# Designing an antibody against an ArsR family transcriptional regulator

The surface that this antibody Fv covers on its target, an ArsR family transcriptional regulator, spans helices, strands and connecting loops. It mixes lysines and other charged residues with polar and hydrophobic side chains.

Target sequence: MHRKIPLDNQKLFEKIGELSNISKFRIIELTQNKEISITLLAKKANLAFNKCSNYCSELENLNLVMKEKKGKNVFVKSKVNLGKLSSVLNTLSTRL

Starting design: VH: QVQLVQSGAEVKKPGSSVKVSCKVSGGSISSNDINWVRQAPGQGLEWMGRIDPSNGDTNYAQKFQGRVTITADESTSTAYMELSSLRSEDTAVYYCARPDSWEPSEIWGQGTMVTVSS VL: DIQMTQSPSSLSASVGDRVTITCQASQDIGKRLNWYQHKPGKAPNLLISDADILGTGVPSRFSGSGSGTHFTFTISSLQPEDIATYYCQHVFYGLTWTFGQGTKLEIK

Predicted complex (target, then binder):
């Protein structure tokens, strides 16, 4: 059984800050309900492998993605459901 | 190597329901989305919805909201799409599909013909 | 909410011709656009992902380009086996799909 710990405002703002990074947001989007290798993810996100790997580690530290090793390779899957955030995202994108 | 095998063709009456299965082999059903797409004769491709088999989260196209239910059973490695209140315009080939984790490619089922007629 | 409009709706060309199909999105979608080939009696086949990434096993005569609202799919030298309907497709937030209306390609 896993338990979701409530976030304080500081940690919430850190998570929001990570999602506002265009490349990190793209990583979250590309891994929506799909387990994808860092190699393929880097290609789709137009990132160098090491930069993609570092971004995935930063996202994992904030519990925004999960990583799984399968042999030598690492796979990434988002823990953020952008569908549940869509009304907030739409409001922010249309505010101006 | 992951494969998607769908249930066989069905003939249904208007007003009834159909449930098409999509069995995942050669990999975990939980790893990736299962998407459902149909094509009626003479029509284009229509996305119906998706499921995350690991937690049951779904999204449905607005056109099918209220009539479609997509589910997954991890114990049998099978996803299902059920379409209710069938009409003649629901006659179509129904496909399941999922992304590949390694390659820029997708894995598609062979298709299931559903015919709705009186 | 995002509409995908393809041009042309149908196209007739000769073997060896360069074929171009376009797709317009109603909003800026970045590179969140795929191209599919669909032949009767077969499952759809992903040709191009993320606007310009060639799918695995797809011949190099197929290509895609574009970003934002205007996208182009090209067959550099049309072959007889390329008779199909071609679809652009948008993926919204990595979750939901929207297909264009399709472009039917025939050989003269």
């Amino acid at each position: 059984m896993h338990r979701k710990i409530p976030l304080d405002n500081q940690k919430l703002f850190e998570k929001i800050g990570e999602l506002s990074n265009i490349s990190k947001f793209r990583i979250i989007e590309l891994t929506q309900n799909k387990e994808i290798s860092i190699t393929l993810l880097a290609k789709k996100a137009n990132l160098a492998f090491n930069k993609c790997s570092n971004y995935c580690s930063e996202l994992e530290n904030l519990n925004l993605v999960m990583k799984e090793k399968k042999g030598k390779n690492v796979f990434v899957k988002s823990k953020v459901n952008l569908g549940k955030l869509s009304s907030v995202l739409n409001t922010l994108s249309t505010r101006l | 190597q992951v494969q998607l095998v769908q249930s066989g063709a069905e003939v249904k009456k208007p007003g009834s329901s159909v449930k098409v299965s999509c069995k995942v082999s050669g990999g975990s059903i939980s790893s990736n989305d299962i998407n459902w797409v149909r094509q009626a004769p003479g029509q284009g491709l229509e996305w119906m919805g998706r499921i995350d088999p690991s937690n049951g989260d779904t999204n449905y196209a607005q056109k099918f909201q209220g009539r479609v239910t997509i589910t997954a059973d991890e114990s049998t490695s099978t996803a299902y799409m059920e379409l209710s209140s069938l009409r003649s315009e629901d006659t179509a080939v129904y496909y399941c599909a999922r992304p590949d984790s390694w390659e820029p490619s997708e894995i598609w089922g062979q298709g299931t013909m559903v015919t709705v007629s009186s | 909410d995002i509409q995908m409009t393809q041009s042309p709706s149908s196209l007739s060309a000769s073997v060896g011709d360069r074929v171009t199909i376009t797709c317009q999105a109603s909003q800026d979608i970045g590179k969140r656009l795929n191209w599919y080939q669909h032949k009767p009696g077969k499952a759809p086949n992903l040709l191009i992902s993320d606007a310009d990434i060639l799918g695995t096993g797809v011949p190099s005569r197929f290509s895609g380009s574009g970003s934002g609202t205007h996208f182009t799919f090209t067959i550099s030298s049309l072959q007889p086996e390329d008779i199909a309907t071609y679809y652009c497709q948008h993926v919204f937030y990595g979750l939901t799909w929207t297909f264009g209306q399709g472009t039917k390609l025939e050989i003269k």

All structures here are modeled, so every effect on binding is a prediction rather than a measurement. Binder residues are marked HC (heavy chain) or LC (light chain), unmarked residues belong to the target, and numbering is sequential along each chain. Each candidate is compared with the parent sequence, the best design so far.

## 1. HC Asp33Met

HC Asp33Met, in CDR-H1, leaves predicted affinity about the same and is not adopted. Methionine keeps both the packing against target Asn33 and the hydrogen bond to it, which joins two backbones and needs no particular side chain.

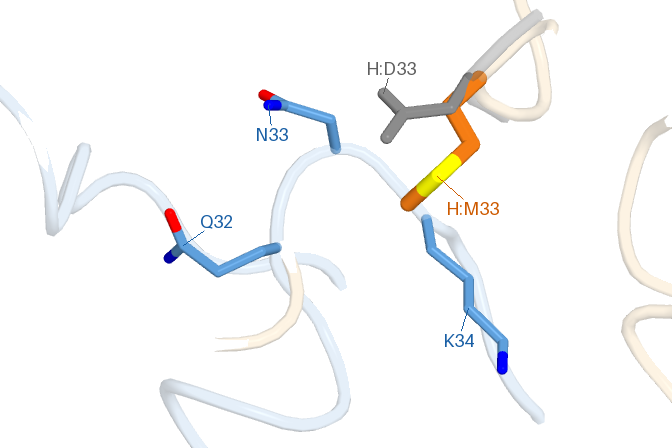
HC Asp33Met near Gln32, Asn33 and Lys34, with the old side chain gray, the new one orange and target residues blue. Each close-up shows one of several predicted models, with close polar atoms joined by dashes; some don't hold up in repeat predictions, and the text doesn't count them.

## 2. HC Ser101Trp

HC Ser101Trp, in CDR-H3, ranks lower. Serine hydrogen-bonds to the Glu35 backbone, pairs its own backbone with that of Ser37, and rests against Phe75. Tryptophan trades all this for contact with Lys70, suggesting that it is too large to sit against the strand in the same way.

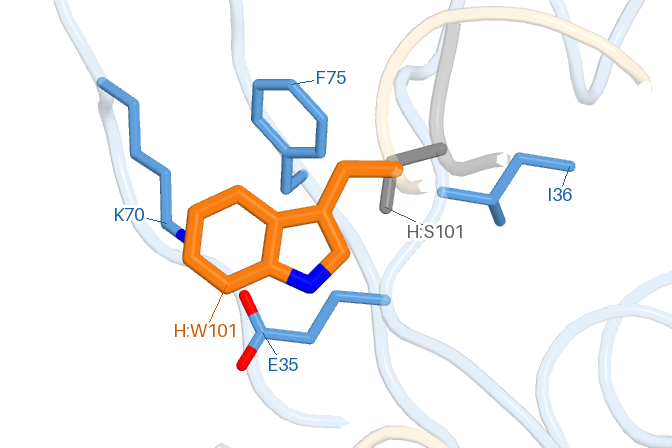
HC Ser101Trp with Glu35, Ile36, Lys70 and Phe75.

## 3. LC Arg32His

The calculation strongly disfavors LC Arg32His, in CDR-L1. Arginine lies against Glu29 and forms a salt bridge with it, despite the nearby positive Arg26. Histidine is shorter and mostly neutral, so it probably cannot replace that bridge, though the new complex is too uncertain to inspect.

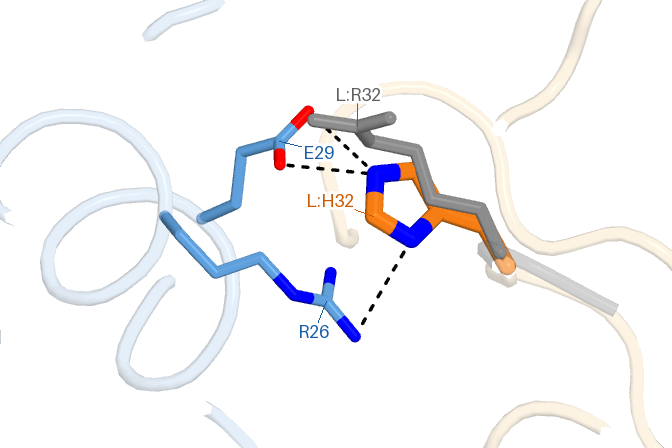
LC Arg32His beside Arg26 and Glu29.

## 4. HC Asp57Asn

HC Asp57Asn, in CDR-H2, is superior by the score and enters the parent sequence. Aspartate hydrogen-bonds to Asn81, whereas asparagine only grazes it. Elsewhere, LC Leu95 gains packing against Leu82 and HC Ser31 loses packing against Glu35. These mixed changes do not clearly explain the gain.

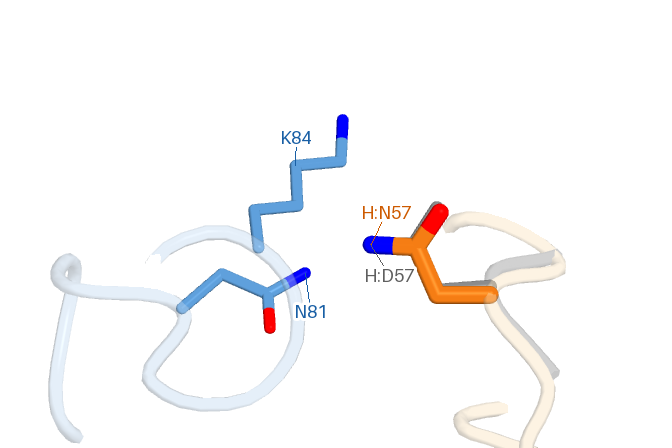
HC Asp57Asn near Asn81 and Lys84.

## 5. HC Ser101Arg

Predicted affinity is lower with HC Ser101Arg. Arginine retains the Ser37 and Phe75 contacts and adds a salt bridge to Glu35, but gives up the hydrogen bond to that residue's backbone. This loss, together with a positive charge close to Lys70, apparently outweighs the new bridge.

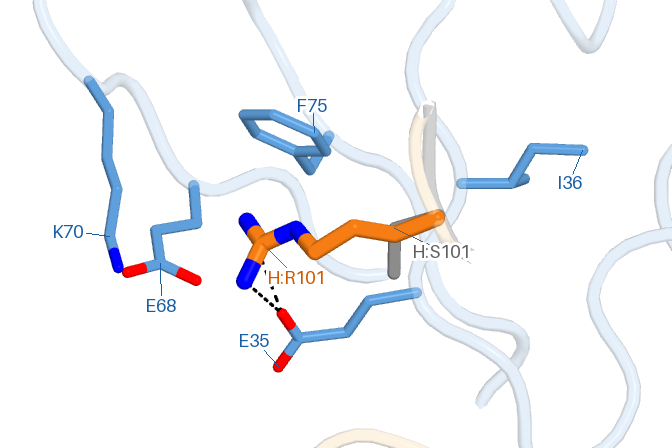
HC Ser101Arg among Glu35, Glu68, Lys70 and Phe75.

## 6. HC Asp52Glu

HC Asp52Glu, in CDR-H2, ranks about level with the parent sequence, which is retained. The longer acid still touches Asn33 but loses the salt bridge to Lys77, while HC Ser31 gains a backbone hydrogen bond to that lysine. The bridge may be dispensable, or the new bond may compensate.

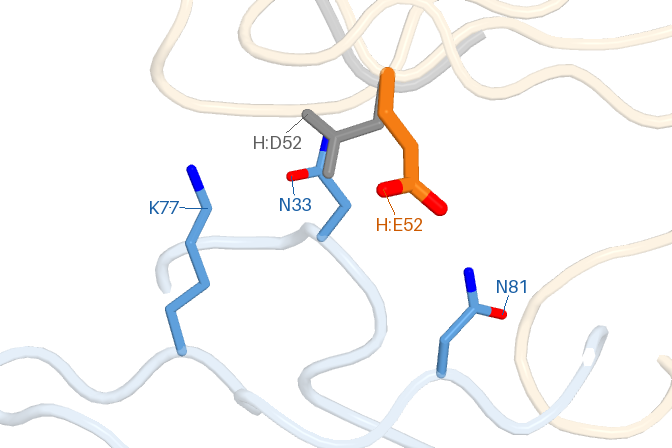
HC Asp52Glu with Asn33, Lys77 and Asn81.

## 7. LC Asp50Gly

LC Asp50Gly, in CDR-L2, is far inferior by the score. Aspartate forms salt bridges with two helical residues, Arg26 and Lys44, whereas glycine makes no lasting contact. The hydrogen bond from LC Ser49 to Lys44 also disappears. This basic patch seems to need a negative partner.

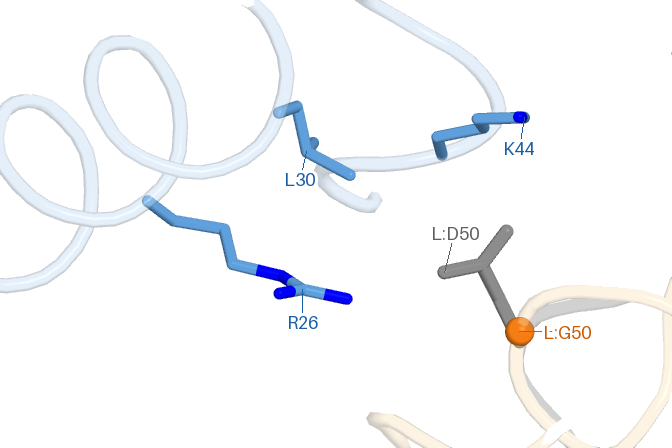
LC Asp50Gly near Arg26, Leu30 and Lys44.

## 8. LC Asp50Phe

With LC Asp50Phe, the candidate ranks far lower and cannot be placed reliably on the target. Phenylalanine offers no charge to Arg26 or Lys44. Since tiny and bulky replacements both fare badly, the missing carboxylate is the likely common cause.

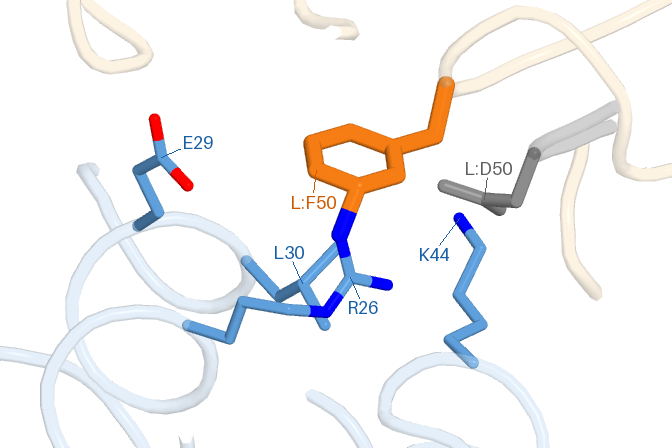
LC Asp50Phe with Arg26, Glu29, Leu30 and Lys44.

## 9. HC Asp33Tyr

HC Asp33Tyr gives much lower predicted affinity. In the current parent sequence, aspartate forms a salt bridge with Lys34 as well as contacting Asn33. Tyrosine yields no dependable model of the complex. Flexible, uncharged methionine is tolerated in the starting design, so the rigid ring may be part of the problem.

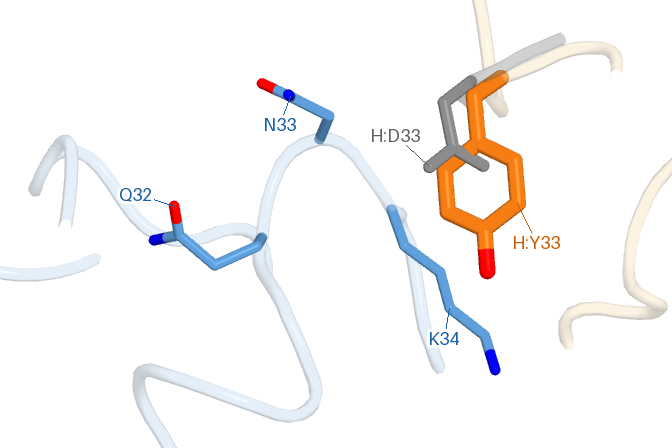
HC Asp33Tyr beside Gln32, Asn33 and Lys34.

## 10. HC Asp52Trp and HC Trp102Asp

Together, HC Asp52Trp and HC Trp102Asp rank higher, and both are carried forward. HC Trp52 keeps the Asn33 contact and replaces the Lys77 salt bridge with packing, which suits the hydrocarbon stem of a lysine.

In CDR-H3, the old tryptophan leans on Ser37 and Asn73, while HC Asp102 hydrogen-bonds to both, plausibly a better match for these polar residues. Some light-chain packing is lost, and neither substitution can be credited alone.

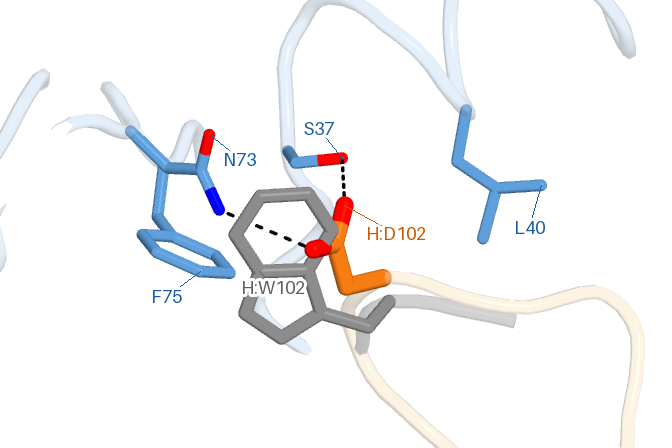
HC Trp102Asp with Ser37, Leu40, Asn73 and Phe75.

## 11. HC Arg50Asn

The calculation favors HC Arg50Asn, in CDR-H2, and it joins the parent sequence. Arginine touches Asn33, while asparagine has no persistent target contact. The benefit may be indirect: in CDR-L3, LC Tyr93 regains Ser86, LC Leu95 regains Gln32, and LC Gly94 makes a backbone hydrogen bond to Lys34. Removing a long, positive side chain perhaps lets that loop settle.

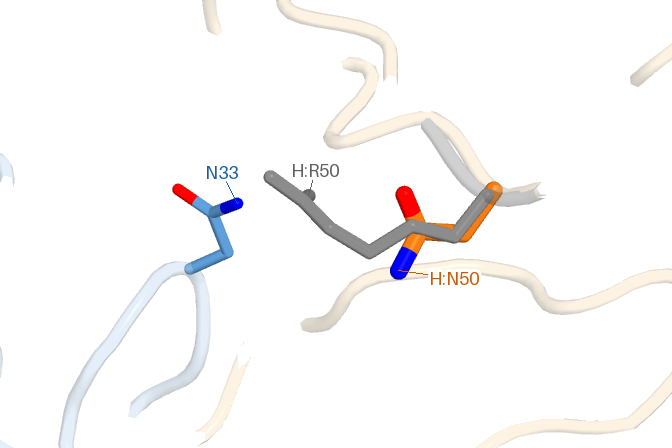
HC Arg50Asn near Asn33.

## 12. LC Gly94Asn

LC Gly94Asn ranks far lower. Asparagine contacts Glu29, Leu30 and Lys34 and hydrogen-bonds to the Leu30 backbone, but glycine's backbone bond to Lys34 is gone. The loop may depend on the small size or conformational freedom of glycine, for which extra contacts do not compensate.

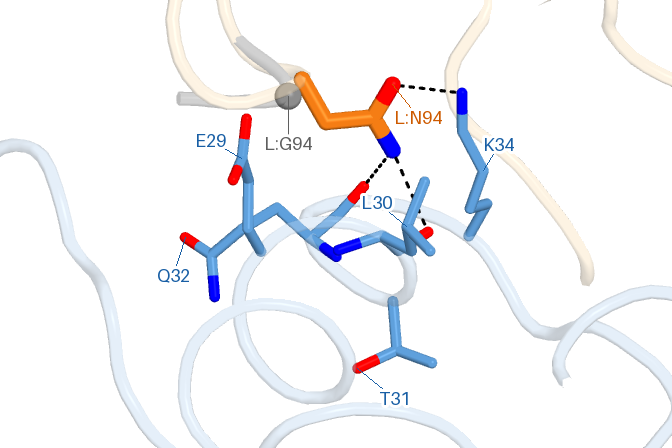
LC Gly94Asn among Glu29, Leu30, Thr31, Gln32 and Lys34.

## 13. HC Asp100Thr and LC Ile53Ser

The combination of HC Asp100Thr and LC Ile53Ser is heavily disfavored by the calculation. Either residue at HC position 100 merely brushes Ile36 and Leu40. In CDR-L2, serine loses isoleucine's packing against Lys43 and Lys44, and across the interface HC Asp102 loses its bonds to Ser37 and Asn73. Both losses could matter, and the substitutions' effects cannot be separated.

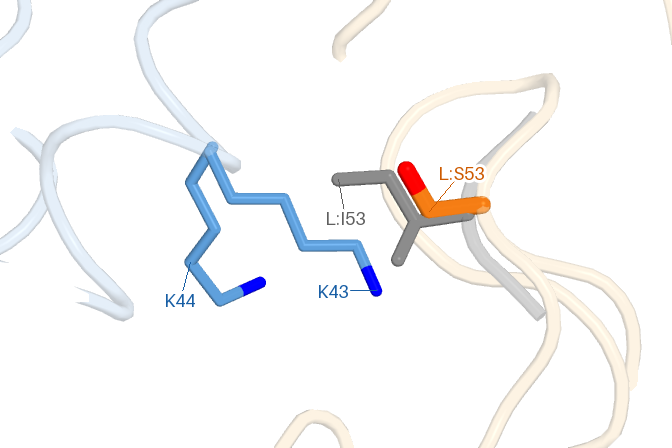
LC Ile53Ser beside Lys43 and Lys44.

## 14. HC Pro99Asp

HC Pro99Asp, in CDR-H3, is inferior by the score. A salt bridge to Lys34 replaces proline's packing there, but LC Gly94 loses its bond to the same lysine, and LC Tyr93 parts from Leu82 and Ser86. The added charge pair seems not to repay the disturbance to CDR-L3.

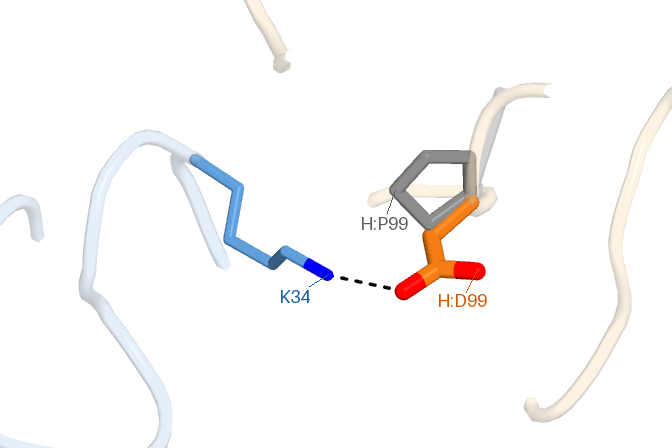
HC Pro99Asp next to Lys34.

## 15. LC Lys31His and LC Ser49Thr

Predicted affinity is lower when LC Lys31His, in CDR-L1, accompanies the framework substitution LC Ser49Thr. Histidine, like lysine, hardly reaches Arg26, and threonine preserves the hydrogen bond to Lys44, so local contacts offer no explanation. Farther away, CDR-L3 loses contacts with Lys34, Leu82 and Ser86, which could stem from either substitution.

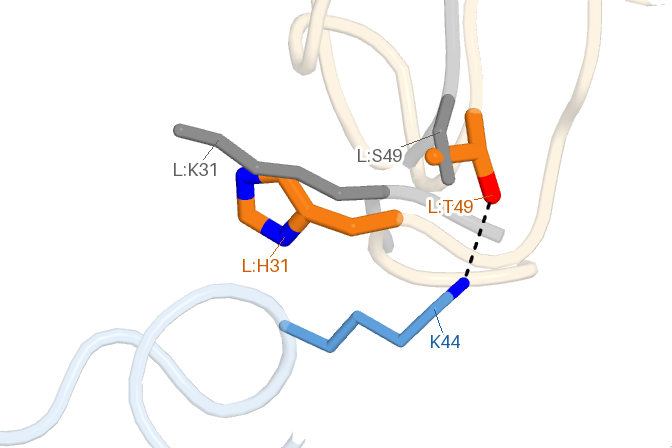
LC Ser49Thr and LC Lys31His, shown with Lys44.

## 16. HC Ser101Trp

On the updated parent sequence, HC Ser101Trp ranks much lower. This time tryptophan keeps the Ser37 and Phe75 contacts, yet it again lacks the bond to the Glu35 backbone. HC Asp33 and LC Tyr93 also lose packing, suggesting that its bulk disturbs the wider interface.

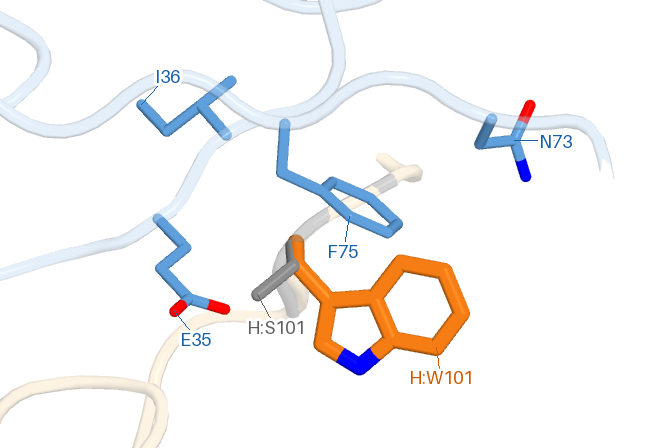
HC Ser101Trp with Glu35, Ile36, Asn73 and Phe75.

## 17. HC Ser101Ile

By the score, HC Ser101Ile is greatly inferior. Isoleucine holds none of serine's contacts, and backbone bonds from HC Ser31 to Glu35 and from LC Gly94 to Lys34 vanish too. Every replacement tried here is larger and loses the bond to the Glu35 backbone, pointing to a need for serine's compact hydroxyl side chain.

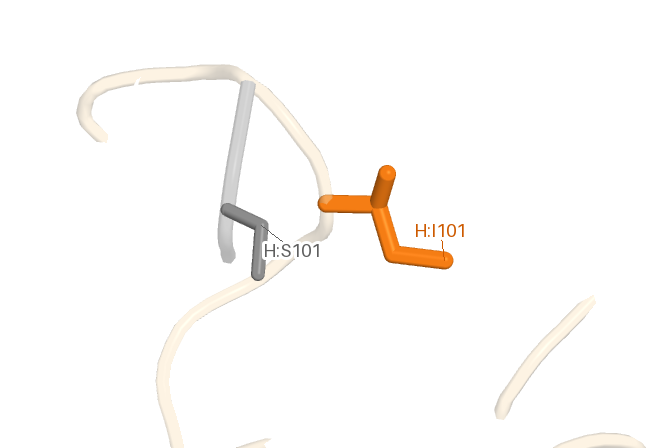
HC Ser101Ile, with the old binder laid onto the new pose and no target residue near enough to draw.

## What this target wants from a binder

The best design is candidate 11, which carries HC Arg50Asn, HC Asp52Trp, HC Asp57Asn and HC Trp102Asp. It ranks far higher than the start, and its interface is predicted with confidence.

Final design: VH: QVQLVQSGAEVKKPGSSVKVSCKVSGGSISSNDINWVRQAPGQGLEWMGNIWPSNGNTNYAQKFQGRVTITADESTSTAYMELSSLRSEDTAVYYCARPDSDEPSEIWGQGTMVTVSS VL: DIQMTQSPSSLSASVGDRVTITCQASQDIGKRLNWYQHKPGKAPNLLISDADILGTGVPSRFSGSGSGTHFTFTISSLQPEDIATYYCQHVFYGLTWTFGQGTKLEIK

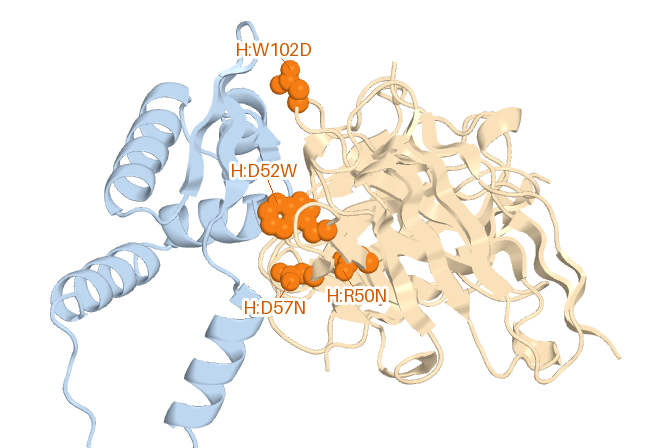
The final complex, with the target pale blue, the binder pale orange and side chains that differ from the start as orange spheres.

Along the target segment from Asn33 to Ser37, the predictions favor hydrogen bonds to the backbone, supplied by HC Ser31, HC Asn32, HC Asp33 and the small HC Ser101. On either side, they favor aromatic HC Trp52 against Lys77 combined with polar HC Asp102 at Ser37 and Asn73. Neutral asparagine is preferred to the original charged residues at HC positions 50 and 57.

On the helices, the favored design pairs acidic LC Asp50 with Arg26 and Lys44, and basic LC Arg32 with Glu29. LC Ile53 provides nonpolar packing against Lys43 and Lys44, while the ring of LC Tyr93 covers Phe25, Leu82 and Ser86. Around Lys34 in the loop, HC Pro99 and LC Gly94 are best retained.

The predictions argue against enlarging HC Ser101 or LC Gly94, placing tyrosine at HC position 33, or removing the charge of LC Arg32 or LC Asp50. They also disfavor new salt bridges that come at the cost of existing backbone hydrogen bonds.